# Fitting a helical minibinder to a BrnT family toxin

A tryptophan stood out on a helix of the target, a bacterial BrnT family toxin, in a site that mixed hydrophobic and acidic side chains. Both helices of a 67-residue minibinder reached it. All structures and binding outcomes described here were predicted by computer, not measured.

Target sequence: MDAKLSWNETKRQINLQKHGLDFASAGVVLDSRYRLDIPVVRGAELRTMSMSYAMGFLAVLTVVHTARDASIRIISFRRASREEREAYLVWIENECDEP

Starting binder: SRERRRREHQIRVLLRLLGFIGRMFESAAGALLRAGSRQARRAMPVVEAYFGRKAAAVLARIAELRQ

This is the structural model for those sequences.
């Protein structure tokens, strides 16, 4: 990963307590060759929802993040919802390629 | 045949994926329209282009399966 990760430390601790996943480990999704990225918006802020299967977790994981200068700011890190997991698996299994 | 039924199934799941992409687009675009700010207006073409690329990829896969 060429870009550095950043986050709000209080939100990291909340996310760890709530989801059992540490923002510091978000690279398992963000560095994945099989990552699917979907834009999401909160207020007027454009963010990216990145999804990937993570072998060490035996699960599809989701990271919400946004660009900050030379870093990727992590906003949340959790297991994918059922709908997100299904979309991800169909995308990957059917080898959908962007034009 | 078994091959035809497999292709038909694949097209059905890709159509569900296209539905998911559409709902995600509507959610993001709706949030930008509700915000109505200059920032939101600048973001809309980015959102449109991104979701357009994802939808096009799914449609291309469906077209391949129909050949």
């Amino acid at each position: 990963m060429d870009a550095k990760l950043s986050w709000n430390e209080t939100k990291r601790q909340i996310n760890l307590q709530k989801h059992g996943l540490d923002f510091a480990s978000a690279g398992v999704v963000l560095d994945s060759r099989y990552r699917l990225d979907i834009p999401v918006v909160r207020g007027a802020e454009l963010r990216t929802m990145s999804m990937s299967y993570a072998m060490g977790f035996l699960a599809v994981l989701t990271v919400v993040h946004t660009a900050r200068d030379a870093s990727i700011r992590i906003i949340s890190f959790r297991r994918a919802s059922r709908e997100e997991r299904e979309a991800y698996l169909v995308w990957i299994e059917n080898e959908c390629d962007e034009p | 045949s078994r091959e035809r039924r497999r292709r038909e199934h694949q097209i059905r799941v890709l159509l569900r994926l296209l539905g998911f992409i559409g709902r995600m687009f509507e959610s993001a675009a709706g949030a930008l329209l509700r915000a109505g700010s200059r920032q939101a207006r600048r973001a809309m073409p980015v959102v449109e282009a991104y979701f357009g690329r994802k939808a096009a990829a799914v449609l291309a896969r469906i077209a391949e399966l129909r050949q």

## 1. Arg61→His

Arg61→His scored far below the starting design. On the binder's second helix, arginine had rested against target Asn94 and hydrogen-bonded to its backbone. Histidine may have lacked the reach, although the variant could not be placed reliably.

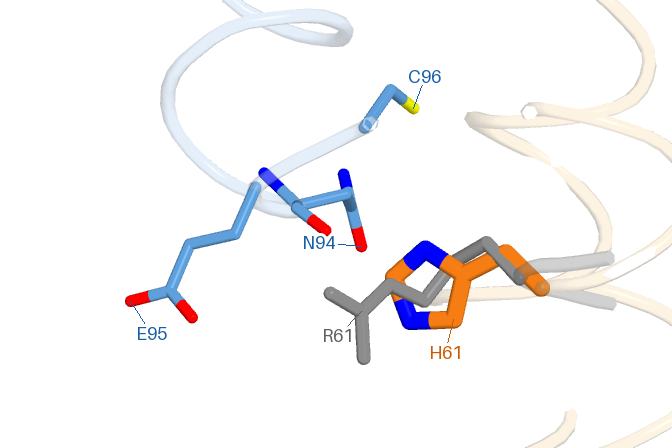
Arg61→His overlaid on the earlier pose, with the old side chain gray, the new one orange, and target Asn94, Glu95 and Cys96 blue. Here and below, any dashes link polar atoms that lie close in one sampled model; a bond that most other predictions lack is treated as absent in the text.

## 2. Arg23→Lys/Arg61→Ile

With Arg23→Lys/Arg61→Ile, predicted binding was greatly reduced. Arg23, on the first helix, had formed a salt bridge with target Glu83. Lysine kept that charge, whereas isoleucine's side chain could not hydrogen-bond to target Asn94. The pose was uncertain, and either mutation could have been responsible.

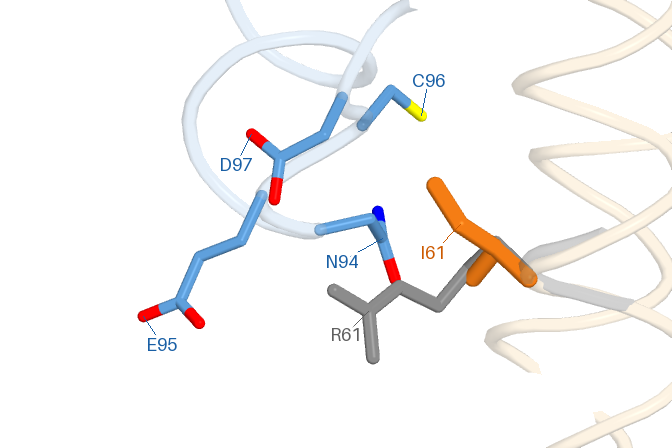
Arg61→Ile overlaid on the earlier pose, near target Asn94 through Asp97.

## 3. Lys54→Thr/Ala56→Leu

Lys54→Thr/Ala56→Leu was predicted to be strongly deleterious. On the second helix, Lys54 had lain against target Leu36 and Trp91 and paired with Glu98, while binder Ala56 grazed target Pro99. Threonine gave up both length and charge, a plausible cost, but no dependable complex emerged and leucine's share remained unknown.

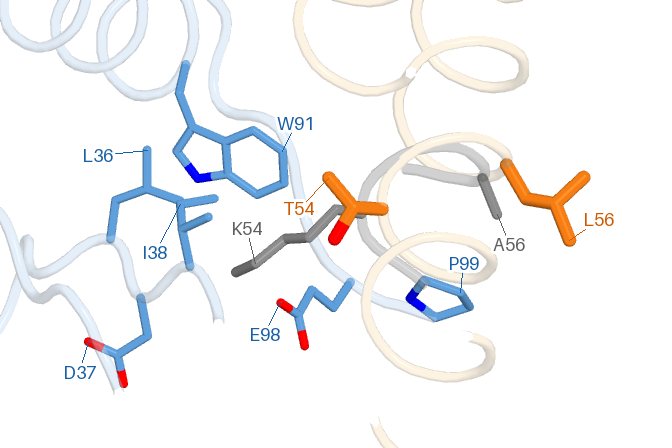
Lys54→Thr/Ala56→Leu on the earlier pose, with target Leu36, Trp91, Glu98 and Pro99.

## 4. Leu32→Ser

The modelled interaction got much weaker with Leu32→Ser. This first-helix leucine had covered target Val41 and Ala44. Small, polar serine probably suited that hydrophobic patch poorly, though its own contacts could not be established.

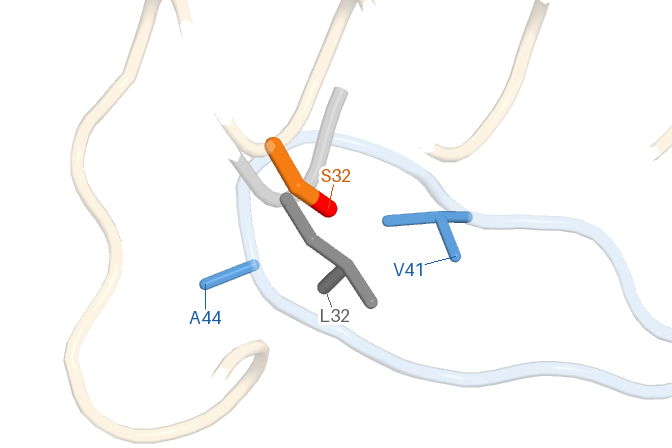
Leu32→Ser on the earlier pose, beside target Val41 and Ala44.

## 5. Ala43→Asp

Ala43→Asp scored above the starting design and was carried forward. Alanine had made no consistent contact from the second helix; aspartate reached target Leu46, suggesting added packing. Elsewhere, binder Phe20 gained target Ile38 and Glu84, while binder Leu32 and Gln39 lost target Ala44, so a shift in seating may also have helped.

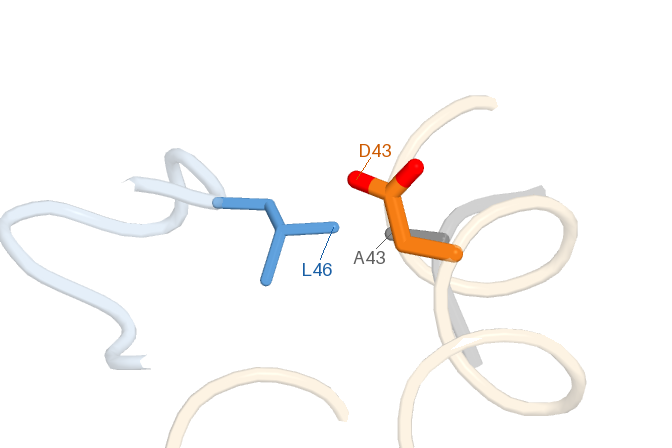
Ala43→Asp beside target Leu46.

## 6. Ala28→Val

By the score, Ala28→Val was far inferior to the best design so far. The first-helix alanine had only brushed target Pro39 and Val41. Valine left the binder's placement uncertain, perhaps because there was too little room for a branched side chain.

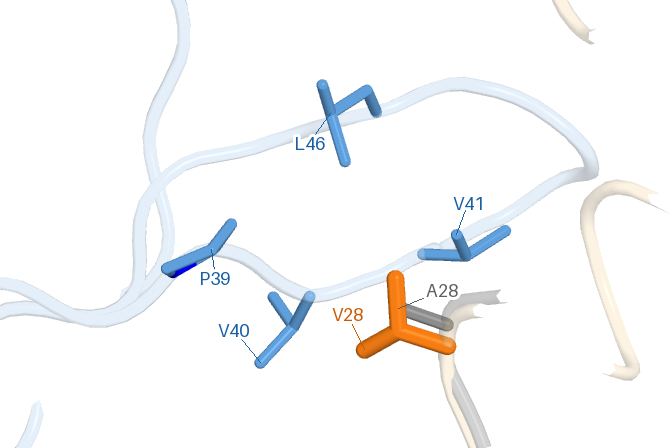
Ala28→Val with target Pro39, Val40, Val41 and Leu46.

## 7. Leu17→Ile/Arg23→Lys

Leu17→Ile/Arg23→Lys sharply reduced predicted binding. From the first helix, Leu17 had nestled among target Ala87, Val90 and Trp91. Isoleucine branches closer to the backbone and may have fitted badly, or lysine may have paired less well with target Glu83. No reliable pose distinguished these possibilities.

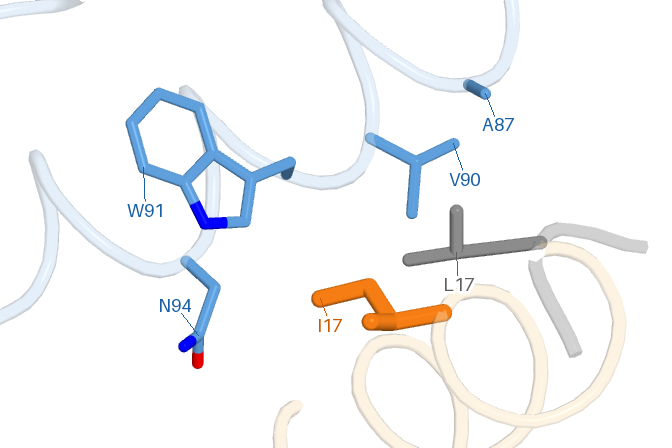
Leu17→Ile with target Ala87, Val90, Trp91 and Asn94.

## 8. Val13→Leu/Leu15→Gln

Predicted binding improved with Val13→Leu/Leu15→Gln, and both first-helix mutations were kept. Leucine touched target Val90 as valine had, and binder Leu14 now joined it there. Position 15 had no lasting target contact before or after, and glutamine generally suits exposed sites. Neither mutation could be credited alone.

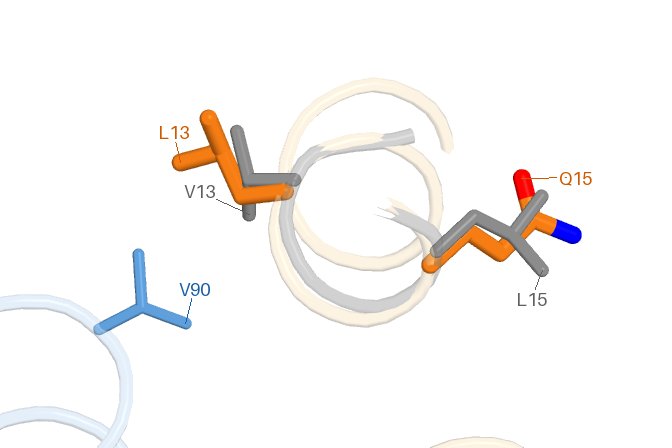
Val13→Leu/Leu15→Gln with target Val90.

## 9. Lys54→Met

Lys54→Met scored far below the best design so far, in which the lysine leaned on target Trp91. Methionine offered a similarly long chain, yet gave no trustworthy pose. The missing positive charge, also absent in the earlier threonine variant, may have mattered near the target's acidic residues.

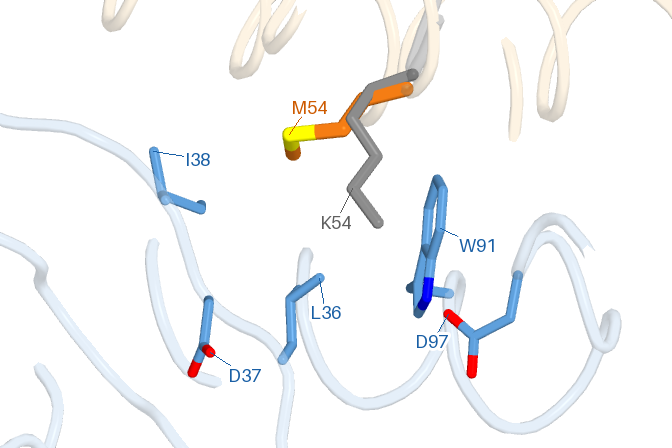
Lys54→Met on the earlier pose, near target Leu36, Asp37, Ile38, Trp91 and Asp97.

## 10. Arg61→Ala

Arg61→Ala made the modelled interaction much weaker. By this stage the arginine only skimmed target Asn94 and Cys96, so its contacts did not explain a loss large enough to leave the pose unresolved. As with histidine and isoleucine, reduced reach or charge was a possible cause.

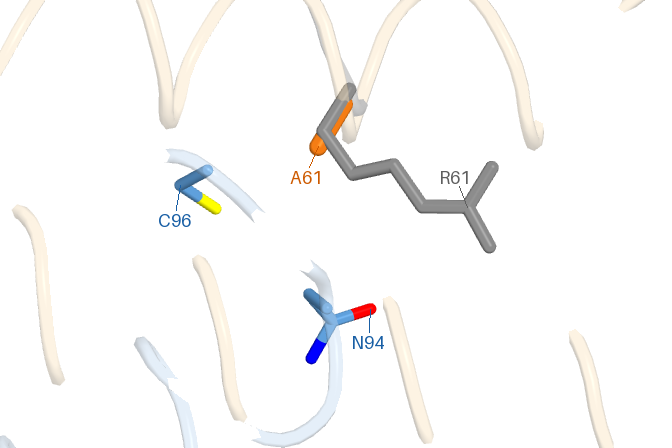
Arg61→Ala on the earlier pose, beside target Asn94 and Cys96.

## 11. Arg23→His/Ala57→Met

The prediction for Arg23→His/Ala57→Met was strongly deleterious. Histidine lost the salt bridge to target Glu83 and found no stable partner. On the second helix, methionine kept alanine's contact with target Cys96 and added Asp97. The broken ion pair was a likely cost, although methionine's bulk could also have contributed.

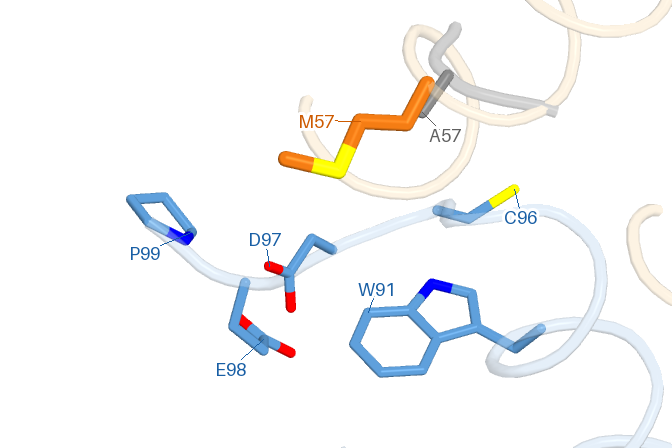
Ala57→Met with target Trp91 and Cys96 through Pro99.

## 12. Ala28→Phe

Ala28→Phe was far inferior by the score. An aromatic ring replaced the methyl group that had lightly touched target Pro39 and Val41, and the binder could no longer be positioned with confidence. Together with valine, this suggested a tight limit on size.

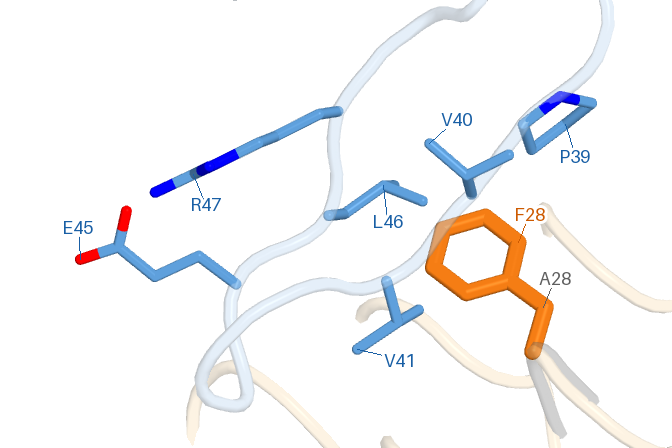
Ala28→Phe on the earlier pose, near target Pro39, Val41 and Leu46.

## 13. Leu13→Gly

Leu13→Gly left predicted binding essentially unchanged and was not kept. Leucine's packing against target Val90 dwindled to a faint touch, and binder Ala57 lost target Cys96. Apparently neither contact was essential, which cautioned against attributing the eighth variant's gain to leucine's size.

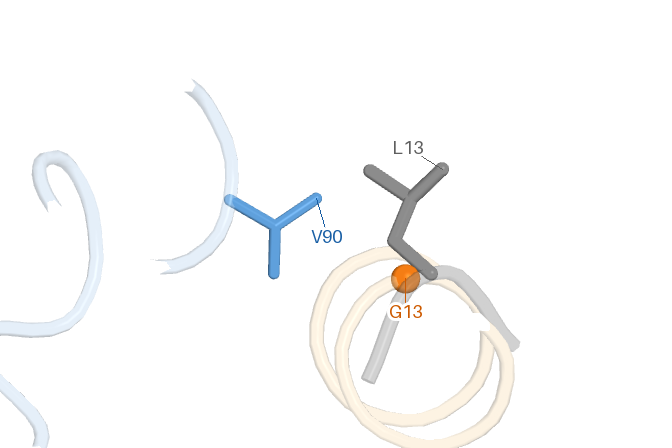
Leu13→Gly beside target Val90.

## 14. Leu14→Tyr/Asp43→Tyr

With Leu14→Tyr/Asp43→Tyr, the variant scored far below the best design so far. Leu14 had contacted target Val90 and Asn94, and binder Asp43 had met target Leu46. Either bulky ring might have crowded its site, but the modelled complex was too uncertain to tell.

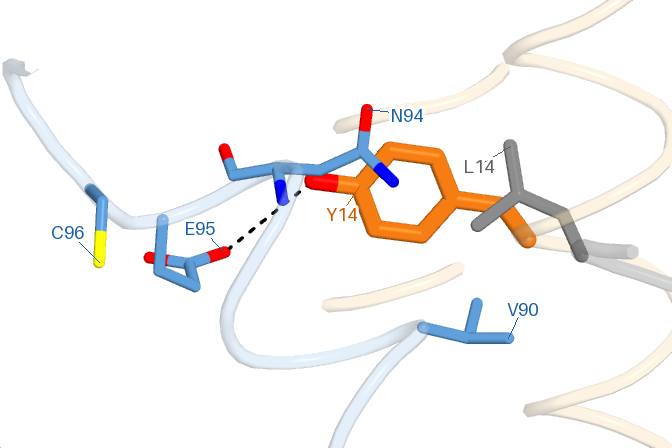
Leu14→Tyr with target Val90, Asn94, Glu95 and Cys96.

## 15. His9→Leu/Phe20→Trp

His9→Leu/Phe20→Trp was predicted to be neutral, and neither first-helix mutation was retained. Position 9 formed no regular target contact either way. Tryptophan preserved phenylalanine's contacts with target Ile38, Glu84 and Ala87 and traded Glu83 for Met49, while binder Ala57 gained target Trp91. The site seemed to accept either aromatic ring.

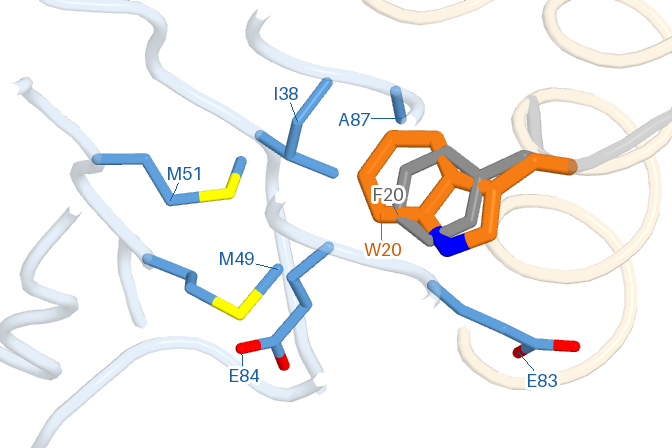
Phe20→Trp with target Ile38, Met49, Glu83, Glu84 and Ala87.

## 16. Ile21→Phe/Tyr50→Thr

The modelled interaction got stronger with Ile21→Phe/Tyr50→Thr, and both mutations were kept. On the first helix, isoleucine had scarcely reached target Trp91, whereas phenylalanine lay against Leu36, Ile38 and Trp91. On the second, threonine retained target Pro39 but gave up tyrosine's packing with Asp37 and Ile38 and its hydrogen bond to the Asp37 backbone.

Binder Lys54 now bonded to that backbone and touched target Ile38, while binder Arg53 gained target Pro99. The new ring may have filled a hydrophobic gap as threonine made room for lysine, but the two effects were not separated.

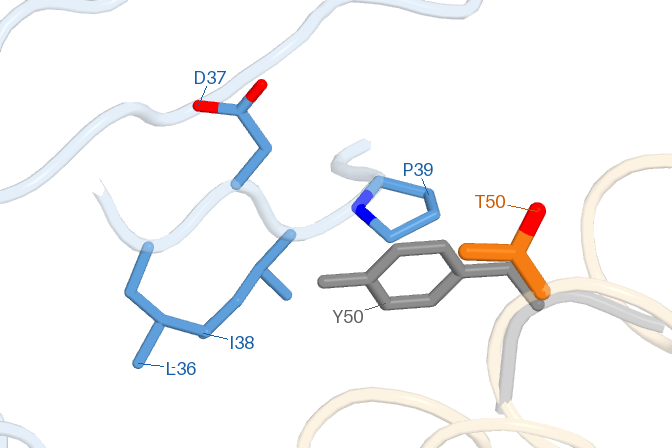
Tyr50→Thr with target Leu36, Asp37, Ile38 and Pro39.

## What this target wants from a binder

The sixteenth variant was the best overall and scored far above the start, with a confidently predicted interface. It carried Val13→Leu/Leu15→Gln/Ile21→Phe/Ala43→Asp/Tyr50→Thr.

Final binder: SRERRRREHQIRLLQRLLGFFGRMFESAAGALLRAGSRQARRDMPVVEATFGRKAAAVLARIAELRQ

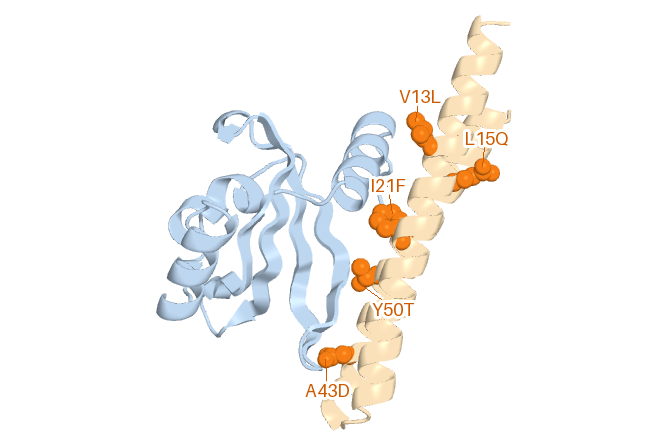
The final complex, with the target pale blue, the binder pale orange, and side chains that differ from the start as orange spheres.

The predictions favored a hydrophobic center: binder Leu14 and Leu17 against the target helix bearing Val90 and Trp91, and aromatic rings at binder positions 20 and 21 spanning from that helix to target Ile38. Along the target's strands, they favored binder Leu32 against Val41, a small alanine at binder position 28, and binder Asp43 beside Leu46.

Around this center, they favored long, positive binder side chains: Lys54 near target Asp37 and Glu98, arginine at 61 and, on evidence from paired mutations only, Arg23 opposite target Glu83. Binder position 13 was forgiving, and threonine served at 50 alongside Phe21. The clearest changes to avoid, by these predictions, were enlarging Ala28, making Leu32 small and polar, and removing the long, charged side chain of Lys54 or Arg61.